What a DUF3168 Protein Asks of a Nanobody

The target is a DUF3168 domain-containing protein from Rhodobacterales; the name marks a domain of unknown function. Its site brings together helix residues such as I6, D10 and L29, strand residues such as V20, Q21 and A41, and the loops around G18 and P36. The surface is therefore mixed: an acid at D10, greasy patches, and polar side chains such as Q21 and Q34.

Target sequence: MIAEVITRLDAQVSDLAGRVQGAADFAELMRRNQLPQVTPAAHVLGLGMTGGAGESATGFYTQIFDQVIGVVLTVRSHSATGVSVLDDTETLIMDVIRAVVGWGPNDEIGVFRLLRGNLVSMQAGTLVYQLDFSITDQLRVTP

The binder is a nanobody, which meets its target mainly through three loops, CDR1, CDR2 and CDR3. Numbering runs sequentially along each chain. Each round alters the best design so far, called the template.

Starting binder sequence: QVQLVESGGGLVQPGRSLRLSCAASGYDISKSRMAWYRQAPGKQRELVASISDVGSTYYADSVKGRFTISRDNGKNTVYLQMNSLKPEDTAVYYCNVFSFDYWGQGTQVTVSS

This is the structural model for those sequences.
Amino acid sequence: MIAEVITRLDAQVSDLAGRVQGAADFAELMRRNQLPQVTPAAHVLGLGMTGGAGESATGFYTQIFDQVIGVVLTVRSHSATGVSVLDDTETLIMDVIRAVVGWGPNDEIGVFRLLRGNLVSMQAGTLVYQLDFSITDQLRVTP
Amino acid sequence: QVQLVESGGGLVQPGRSLRLSCAASGYDISKSRMAWYRQAPGKQRELVASISDVGSTYYADSVKGRFTISRDNGKNTVYLQMNSLKPEDTAVYYCNVFSFDYWGQGTQVTVSS
């Protein structure tokens, strides 16, 4: 899941090519109380699961569940004009949305949908924005 | 102190292969996206390949299908396998930790008859 989303963003969002990372890198930045030195940068994080409808059958159980991922964008606001930095950030946000919404990592599960976008922080010329996406999947187990 | 030490560069004929290594000390590379960049004389440094902390890879169009990035977290080392080398691959190759902007000193690769 996470690796496929990283690959998708690296390939589909040119400003993020080679700049998308996972939870281990995010945790190390947080441990150091730092932000990425090079921007724009993105982190793809698993944010949780929500169980849905389940079905019992002889020999197996199936359950629908939603998985939520976050794409955390870090952008430094330094530009030739102050107004263009907001436009450039909005362009990057929409590029990520277009790359992820309606796409799925494999044919056996659904496609991502946008849940929310939130400004996480803005200080010292650095903007952090989080986009949450949801995808529906199925768990199948045998007793 | 973080150190990245590249090795494996050299002079080779077109069509041959080289394997670059980047040994890291003072930093656990398993936590970060590791990258190989290259810089030819008179040109800007360009991204060649990278591998994320979760193992997903990225390649520049000019090297796709010829170069393979890999990592051995147990040896704290990143590799670049370079096959079917061309004269335009001639450059100094640098290892990099993306999030913290750590760089090695580079290793020269020269592809010439």

All structures and binding verdicts here are computed, not measured.

1. Problem: F100 sits in CDR3 of the binder. Assuming the F100->G variant were built, would it beat the template at binding the target? Solution: Probably not; it is predicted to fall far short, and the template stays as it is. In the template, the F100 ring packs on target residues E28, L29, R32 and Q34. With glycine, the model finds no placement it can trust. A likely reason is that glycine has no side chain with which to replace that broad packing.

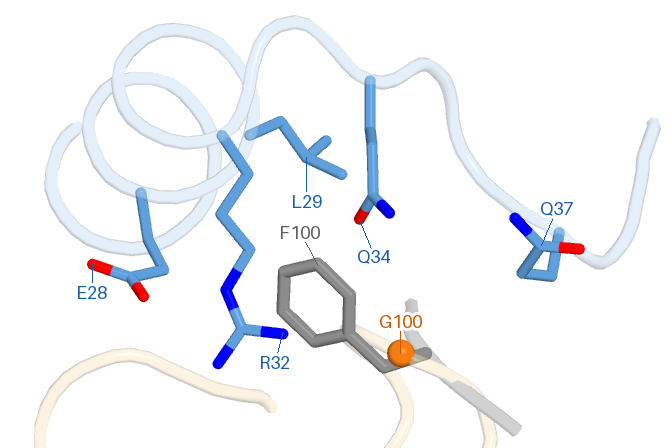
Close-up of F100->G laid onto the template's pose, with the old side chain gray, the new one orange, and target residues E28, L29, R32, Q34 and Q37 blue. The close-ups each come from a single predicted structure, whose polar contacts are dashed; some don't hold up in repeat predictions, and the text doesn't count them.

2. Problem: S32 lies in CDR1. Does the S32->T variant weaken or strengthen the association of the binder with the target? Solution: It weakens it, by prediction, and the template is kept. S32 hydrogen-bonds to the target's D25; T32 keeps that bond and adds one to Q21. The losses fall elsewhere: binder Y27 no longer packs on R32, K31 loses its salt bridge with E28, and S56 leaves I6. Perhaps threonine's extra bulk unsettles its neighbors, so that one new bond comes at the price of several contacts.

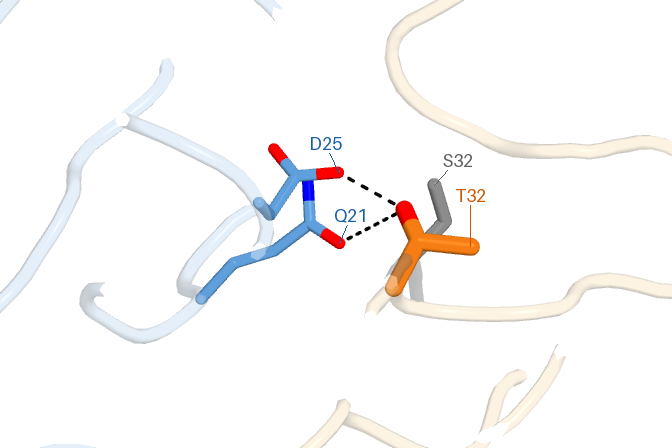
Close-up of S32->T with target residues Q21 and D25.

3. Problem: One change is in CDR1 and the other in CDR2. Does the R33->L + S56->Y variant lose affinity for the target? Solution: Yes, a large loss is predicted, so neither change is carried forward. In the template, R33 forms a salt bridge with the target's D10, packs on G18 and Q21, and hydrogen-bonds to the backbone of V20, while its own backbone bonds to Q21. S56 packs on I6. The variant has no reliable pose, so its new contacts can't be read. Leucine carries no charge to pair with D10, which may matter, but the round doesn't separate the two changes.

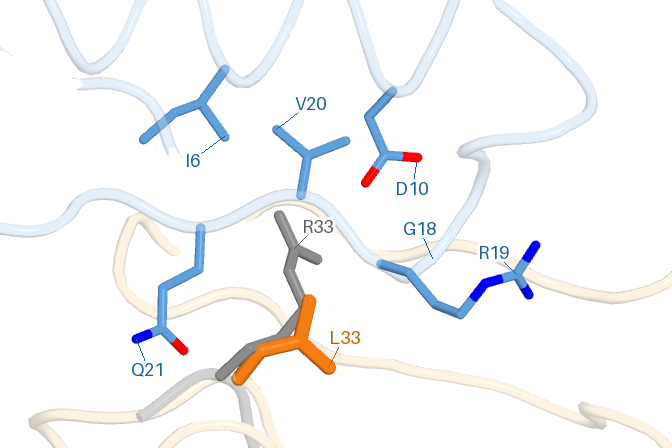
Close-up of R33->L with target residues I6, D10, G18, R19, V20 and Q21.

4. Problem: Y27 is in CDR1 and V54 in CDR2. Assuming the Y27->D + V54->Y variant were built, would it beat the template at binding the target? Solution: Probably not; the prediction puts it far behind, and the template stands. Y27 packs on the target's R32, and V54 packs on A3. After the changes, the model can't place the binder with confidence. The contacts don't say which change does the harm, or why the loss is so large.

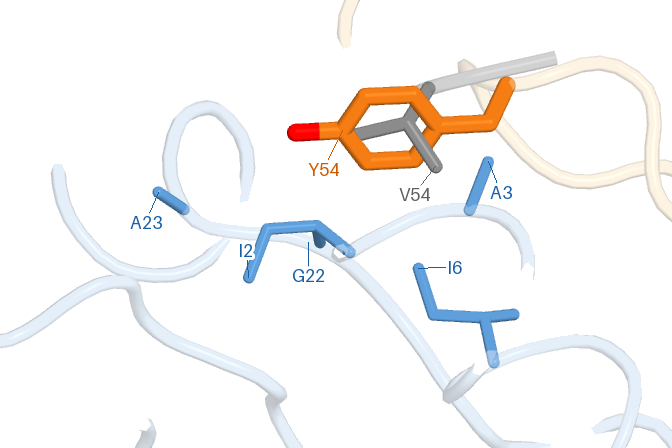
Close-up of V54->Y with target residues I2, A3, I6, G22 and A23.

5. Problem: K31 belongs to CDR1 and Y58 to CDR2. Does the K31->F + Y58->V variant weaken or strengthen the association of the binder with the target? Solution: It strengthens it, the model predicts, and the template now carries F31 and V58. K31 has a salt bridge with E28 but also sits near the like-charged R31 of the target; F31 merely grazes Q21. V58 packs on D10, A17 and G18, just as Y58 does. The whole pose shifts: binder S50 now packs on G18 and bonds to its backbone, and Y37 packs on V38, while Y27 leaves R32 and D53 leaves G22. The gain may come from this new seating, and the two changes share the credit.

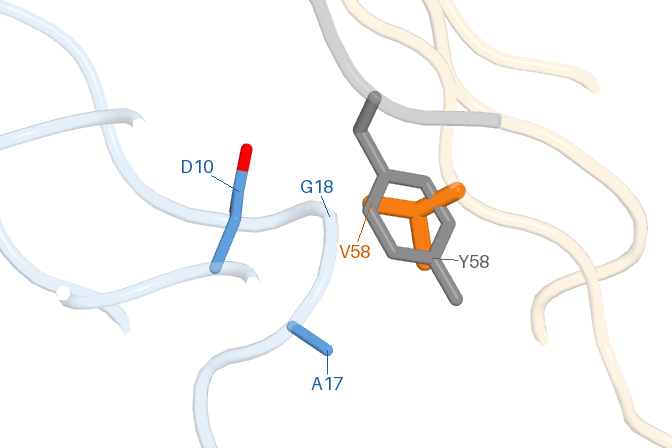
Close-up of Y58->V with target residues D10, A17 and G18.

6. Problem: R33 is in CDR1 and D101 in CDR3. Does the R33->K + D101->W variant lose affinity for the target? Solution: Yes, heavily, according to the prediction, and the template is unchanged. R33 still holds D10, G18, V20 and Q21. In the shifted pose, D101 packs on L35, P36 and Q37 and hydrogen-bonds to Q37, both side chain and backbone. The variant yields no dependable pose. Lysine keeps the positive charge, but tryptophan lacks aspartate's charge and is far larger, so D101's polar contacts may be what suffers. The pairing leaves that open.

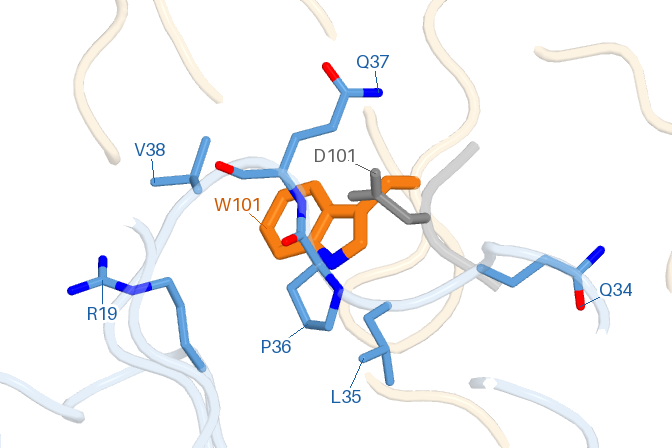
Close-up of D101->W laid onto the template's pose, with target residues R19, Q34, L35, P36, Q37 and V38.

7. Problem: F98 sits in CDR3. Assuming the F98->L variant were built, would it beat the template at binding the target? Solution: Most likely not; it is expected to bind far less well, and F98 stays. This ring packs on target residues R19, V20, Q21, P36, A41 and H43, a wide patch for one side chain. With leucine, no pose earns confidence. Leucine is greasy too, but it is smaller and not aromatic, so greasiness alone is probably not enough here.

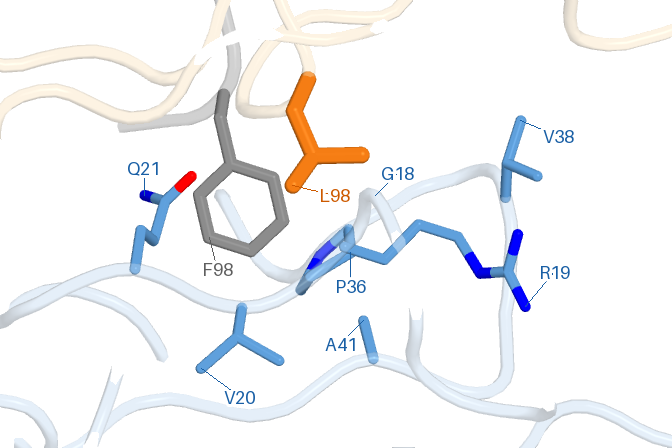
Close-up of F98->L with target residues G18, R19, V20, Q21, P36, V38 and A41.

8. Problem: Two changes fall in CDR2 and one in CDR3. Does the S56->G + V58->P + F98->S variant weaken or strengthen the association of the binder with the target? Solution: It weakens it greatly, by prediction, and the template goes on as before. S56 has only a glancing contact with D10. V58 packs on D10, A17 and G18, and F98 covers its wide patch from R19 to H43. The variant can't be placed reliably. Serine is small and polar, a poor stand-in for a ring in that patch, though the other two changes may share the blame.

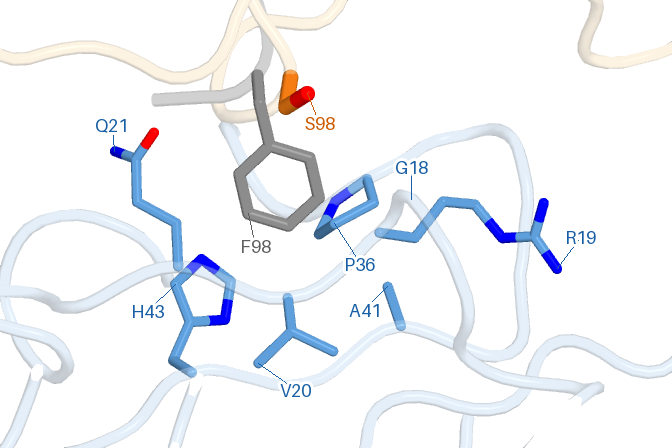
Close-up of F98->S laid onto the template's pose, with target residues G18, R19, V20, Q21, P36, A41 and H43.

9. Problem: S56 is in CDR2 and S99 in CDR3. Does the S56->N + S99->G variant lose affinity for the target? Solution: Yes, a large drop is predicted, and both serines remain. Yet neither does much in the template: S56 skims D10, and S99 skims Q21 and L29. The variant has no trustworthy pose to compare. The contacts leave this loss unexplained, and a residue that touches little is evidently not always free to change.

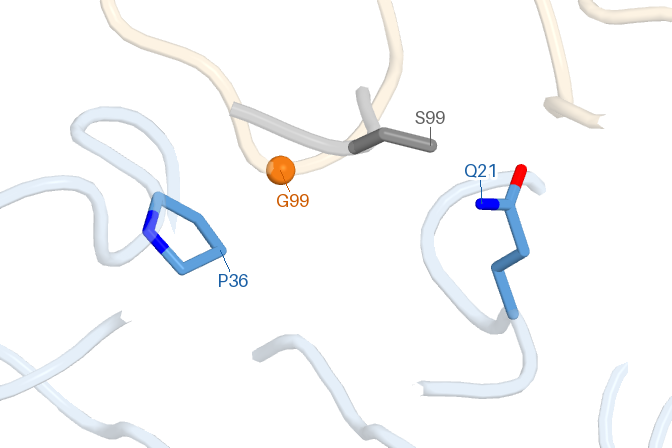
Close-up of S99->G laid onto the template's pose, with target residues Q21 and P36.

10. Problem: S99 comes up again, this time by itself. Assuming the S99->D variant were built, would it beat the template at binding the target? Solution: Most likely, yes; the model ranks it better, and D99 joins the template. S99 only grazes Q21 and L29, whereas the backbone of D99 hydrogen-bonds to the target's H43. In exchange, the backbone of R33 gives up its bond to Q21. Since the new bond comes from the backbone, the contacts don't show what aspartate's charge contributes.

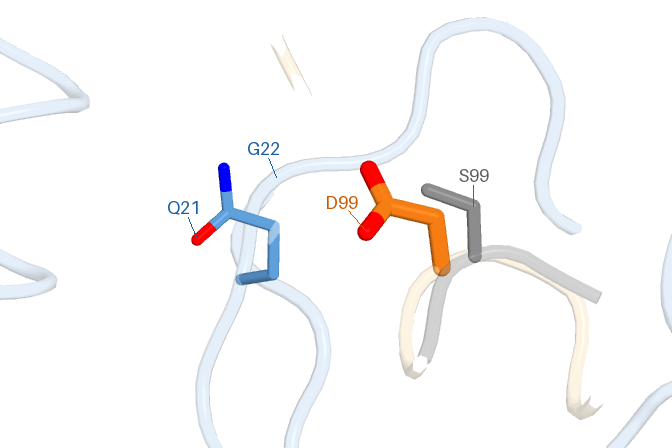
Close-up of S99->D with target residues Q21 and G22.

11. Problem: One change is in CDR1 and two are in CDR3. Does the R33->L + F98->S + F100->Y variant weaken or strengthen the association of the binder with the target? Solution: It weakens it severely, the prediction says, and the template holds. L33 packs on R19, V20 and Q21 but loses the salt bridge with D10. S98 retains only faint contact with Q21 and P36. Y100 does gain, packing on L29 as well as Q34 and adding a backbone bond to Q34. The likeliest reading is that this gain can't repay a lost charge pair and a lost ring, though the three changes aren't separated.

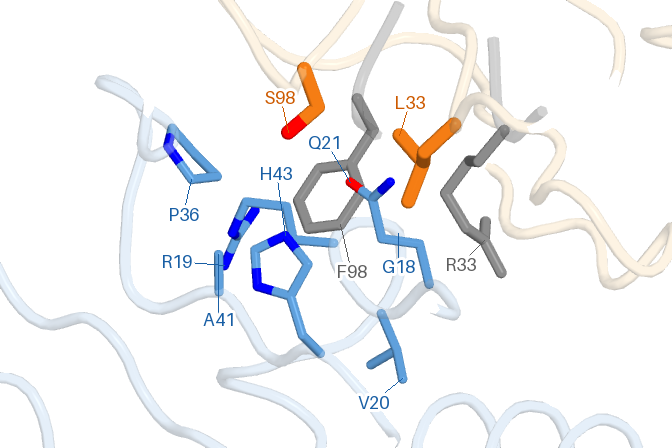
Close-up of R33->L and F98->S with target residues G18, R19, V20, Q21, P36, A41 and H43.

12. Problem: Two neighbors in CDR1 change together. Does the F31->E + S32->T variant lose affinity for the target? Solution: Yes, and by a wide margin in the prediction, so F31 and S32 stay. The backbone of F31 hydrogen-bonds to Q21; E31 only brushes it. Residue 32 brushes Q21 before and after. The backbone of R33 regains a bond to Q21, but F98 stops packing on V20 and D99 loses H43. These shifts look modest beside so large a loss, and the contacts don't settle which change drives it.

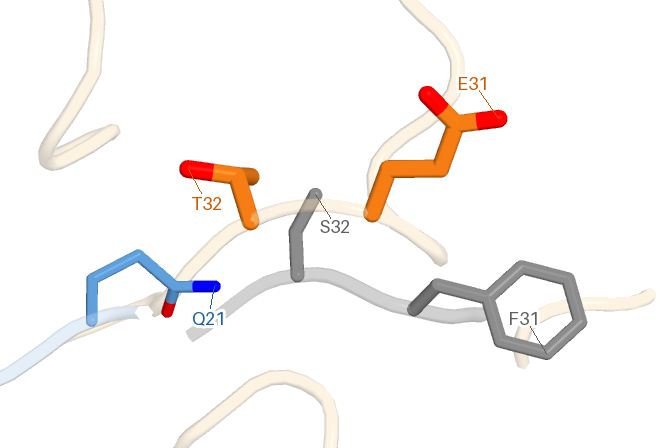
Close-up of F31->E and S32->T with target residue Q21.

13. Problem: This round touches all three loops. Assuming the F31->E + D53->L + F100->G variant were built, would it beat the template at binding the target? Solution: Most likely, yes; it is predicted to bind better, and the template takes on E31, L53 and G100. E31 barely meets Q21. L53 packs on Q21, where D53 hydrogen-bonds to it. F100 packs only on Q34 in this pose, and G100 replaces that with a backbone bond to the same residue. S32 and the backbone of R33 now bond to Q21, and Y102 bonds to Q34, while D99 loses H43. Glycine may be affordable here because F100 has less packing to give up than in the starting pose. No single change can claim the gain.

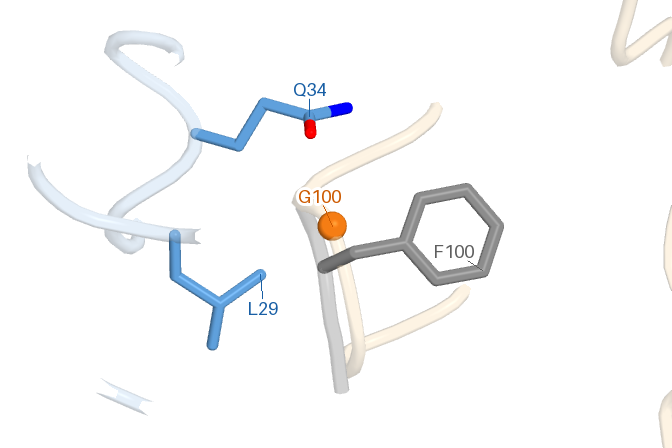
Close-up of F100->G with target residues L29 and Q34.

14. Problem: V58 in CDR2 goes back to the starting residue. Does the V58->Y variant weaken or strengthen the association of the binder with the target? Solution: It weakens it a great deal, by prediction, and V58 stays. Both side chains pack on A17 and G18, so the difference shows elsewhere. G100 loses its backbone bond to Q34, and D101 no longer packs on L35 and P36, although D99 gains contacts with L29 and H43. Tyrosine's larger size may disturb how CDR3 settles in this pose.

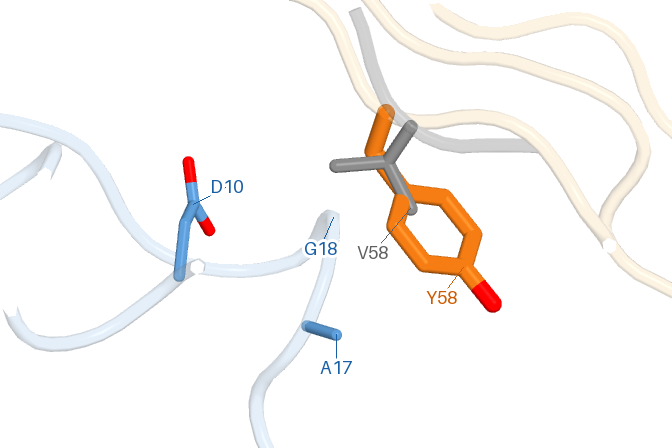
Close-up of V58->Y with target residues D10, A17 and G18.

15. Problem: Two adjacent CDR3 residues change. Does the D99->S + G100->L variant lose affinity for the target? Solution: Yes, a large loss is predicted, and the template keeps D99 and G100. D99 has only light contact with Q21 and L29, while the backbone of G100 bonds to Q34. The variant gives no pose to rely on. Leucine brings bulk where glycine has none, which may be unwelcome, but the contacts can't divide the blame.

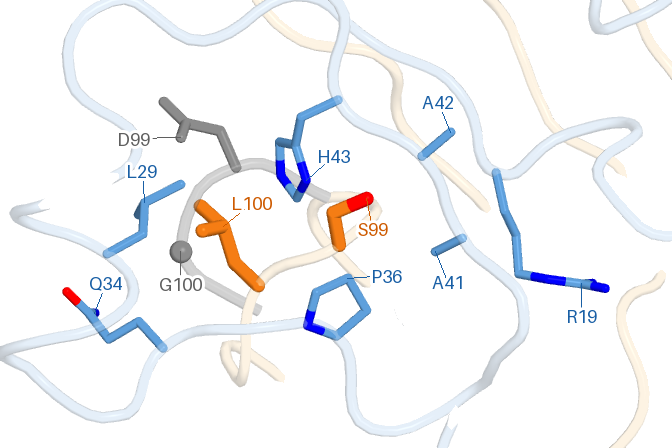
Close-up of D99->S and G100->L laid onto the template's pose, with target residues R19, L29, Q34, P36, A41, A42 and H43.

16. Problem: R33 now changes alone. Assuming the R33->T variant were built, would it beat the template at binding the target? Solution: Probably not; it is predicted to fall far behind, and R33 stays. T33 keeps the backbone bond to Q21 and adds a side-chain bond to it, but the salt bridge with D10, the packing on G18 and the bond to V20's backbone all go. S50 also loses its bond to G18, and L53 its packing on Q21. Threonine is short and uncharged, so it can't answer D10 as arginine does.

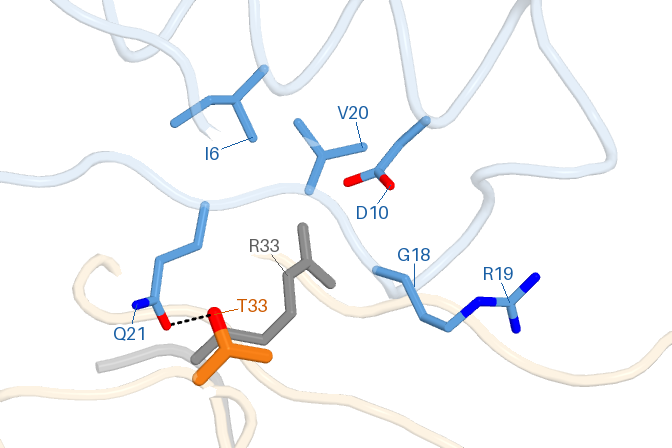
Close-up of R33->T with target residues I6, D10, G18, R19, V20 and Q21.

The overall best is the template from round 13, predicted to bind far better than the start. It differs by K31->E, D53->L, Y58->V, S99->D and F100->G.

Best binder sequence: QVQLVESGGGLVQPGRSLRLSCAASGYDISESRMAWYRQAPGKQRELVASISLVGSTVYADSVKGRFTISRDNGKNTVYLQMNSLKPEDTAVYYCNVFDGDYWGQGTQVTVSS

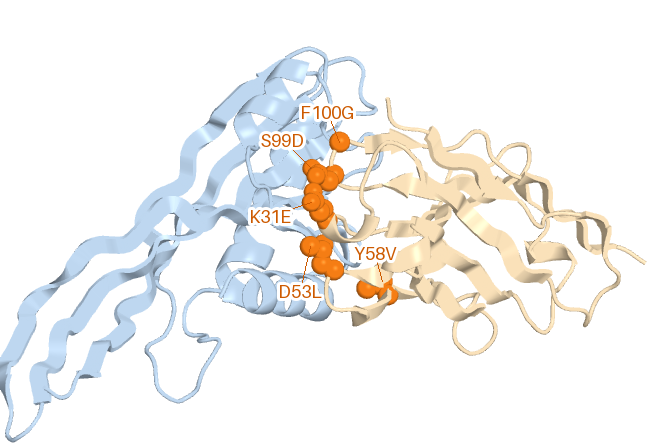
The whole final complex, with the target pale blue, the binder pale orange, and the side chains that differ from the start shown as orange spheres.

So what does this target want from a binder? The predictions favor a long, positively charged side chain at 33, facing D10: threonine alone fails there, and leucine and lysine fail in company. They favor an aromatic ring at 98, over the patch from R19 to H43; leucine alone fails, and serine fails in company. At 58, beside A17 and G18, compact valine suits the shifted pose, and tyrosine is best avoided. Serine at 32 is safer than threonine, which loses both alone and in company.

Other lessons are softer. Aspartate at 99 helps when tested alone, though its contacts don't say why. Aspartate at 101 serves L35, P36 and Q37, but its only replacement is tested alongside a change at 33. Leucine at 53 and glutamate at 31 arrive in a winning group, so their own worth is unknown. Position 100 depends on the pose: glycine loses in the starting one and belongs to the winning group in the later one. A side chain is best judged in the pose it actually occupies.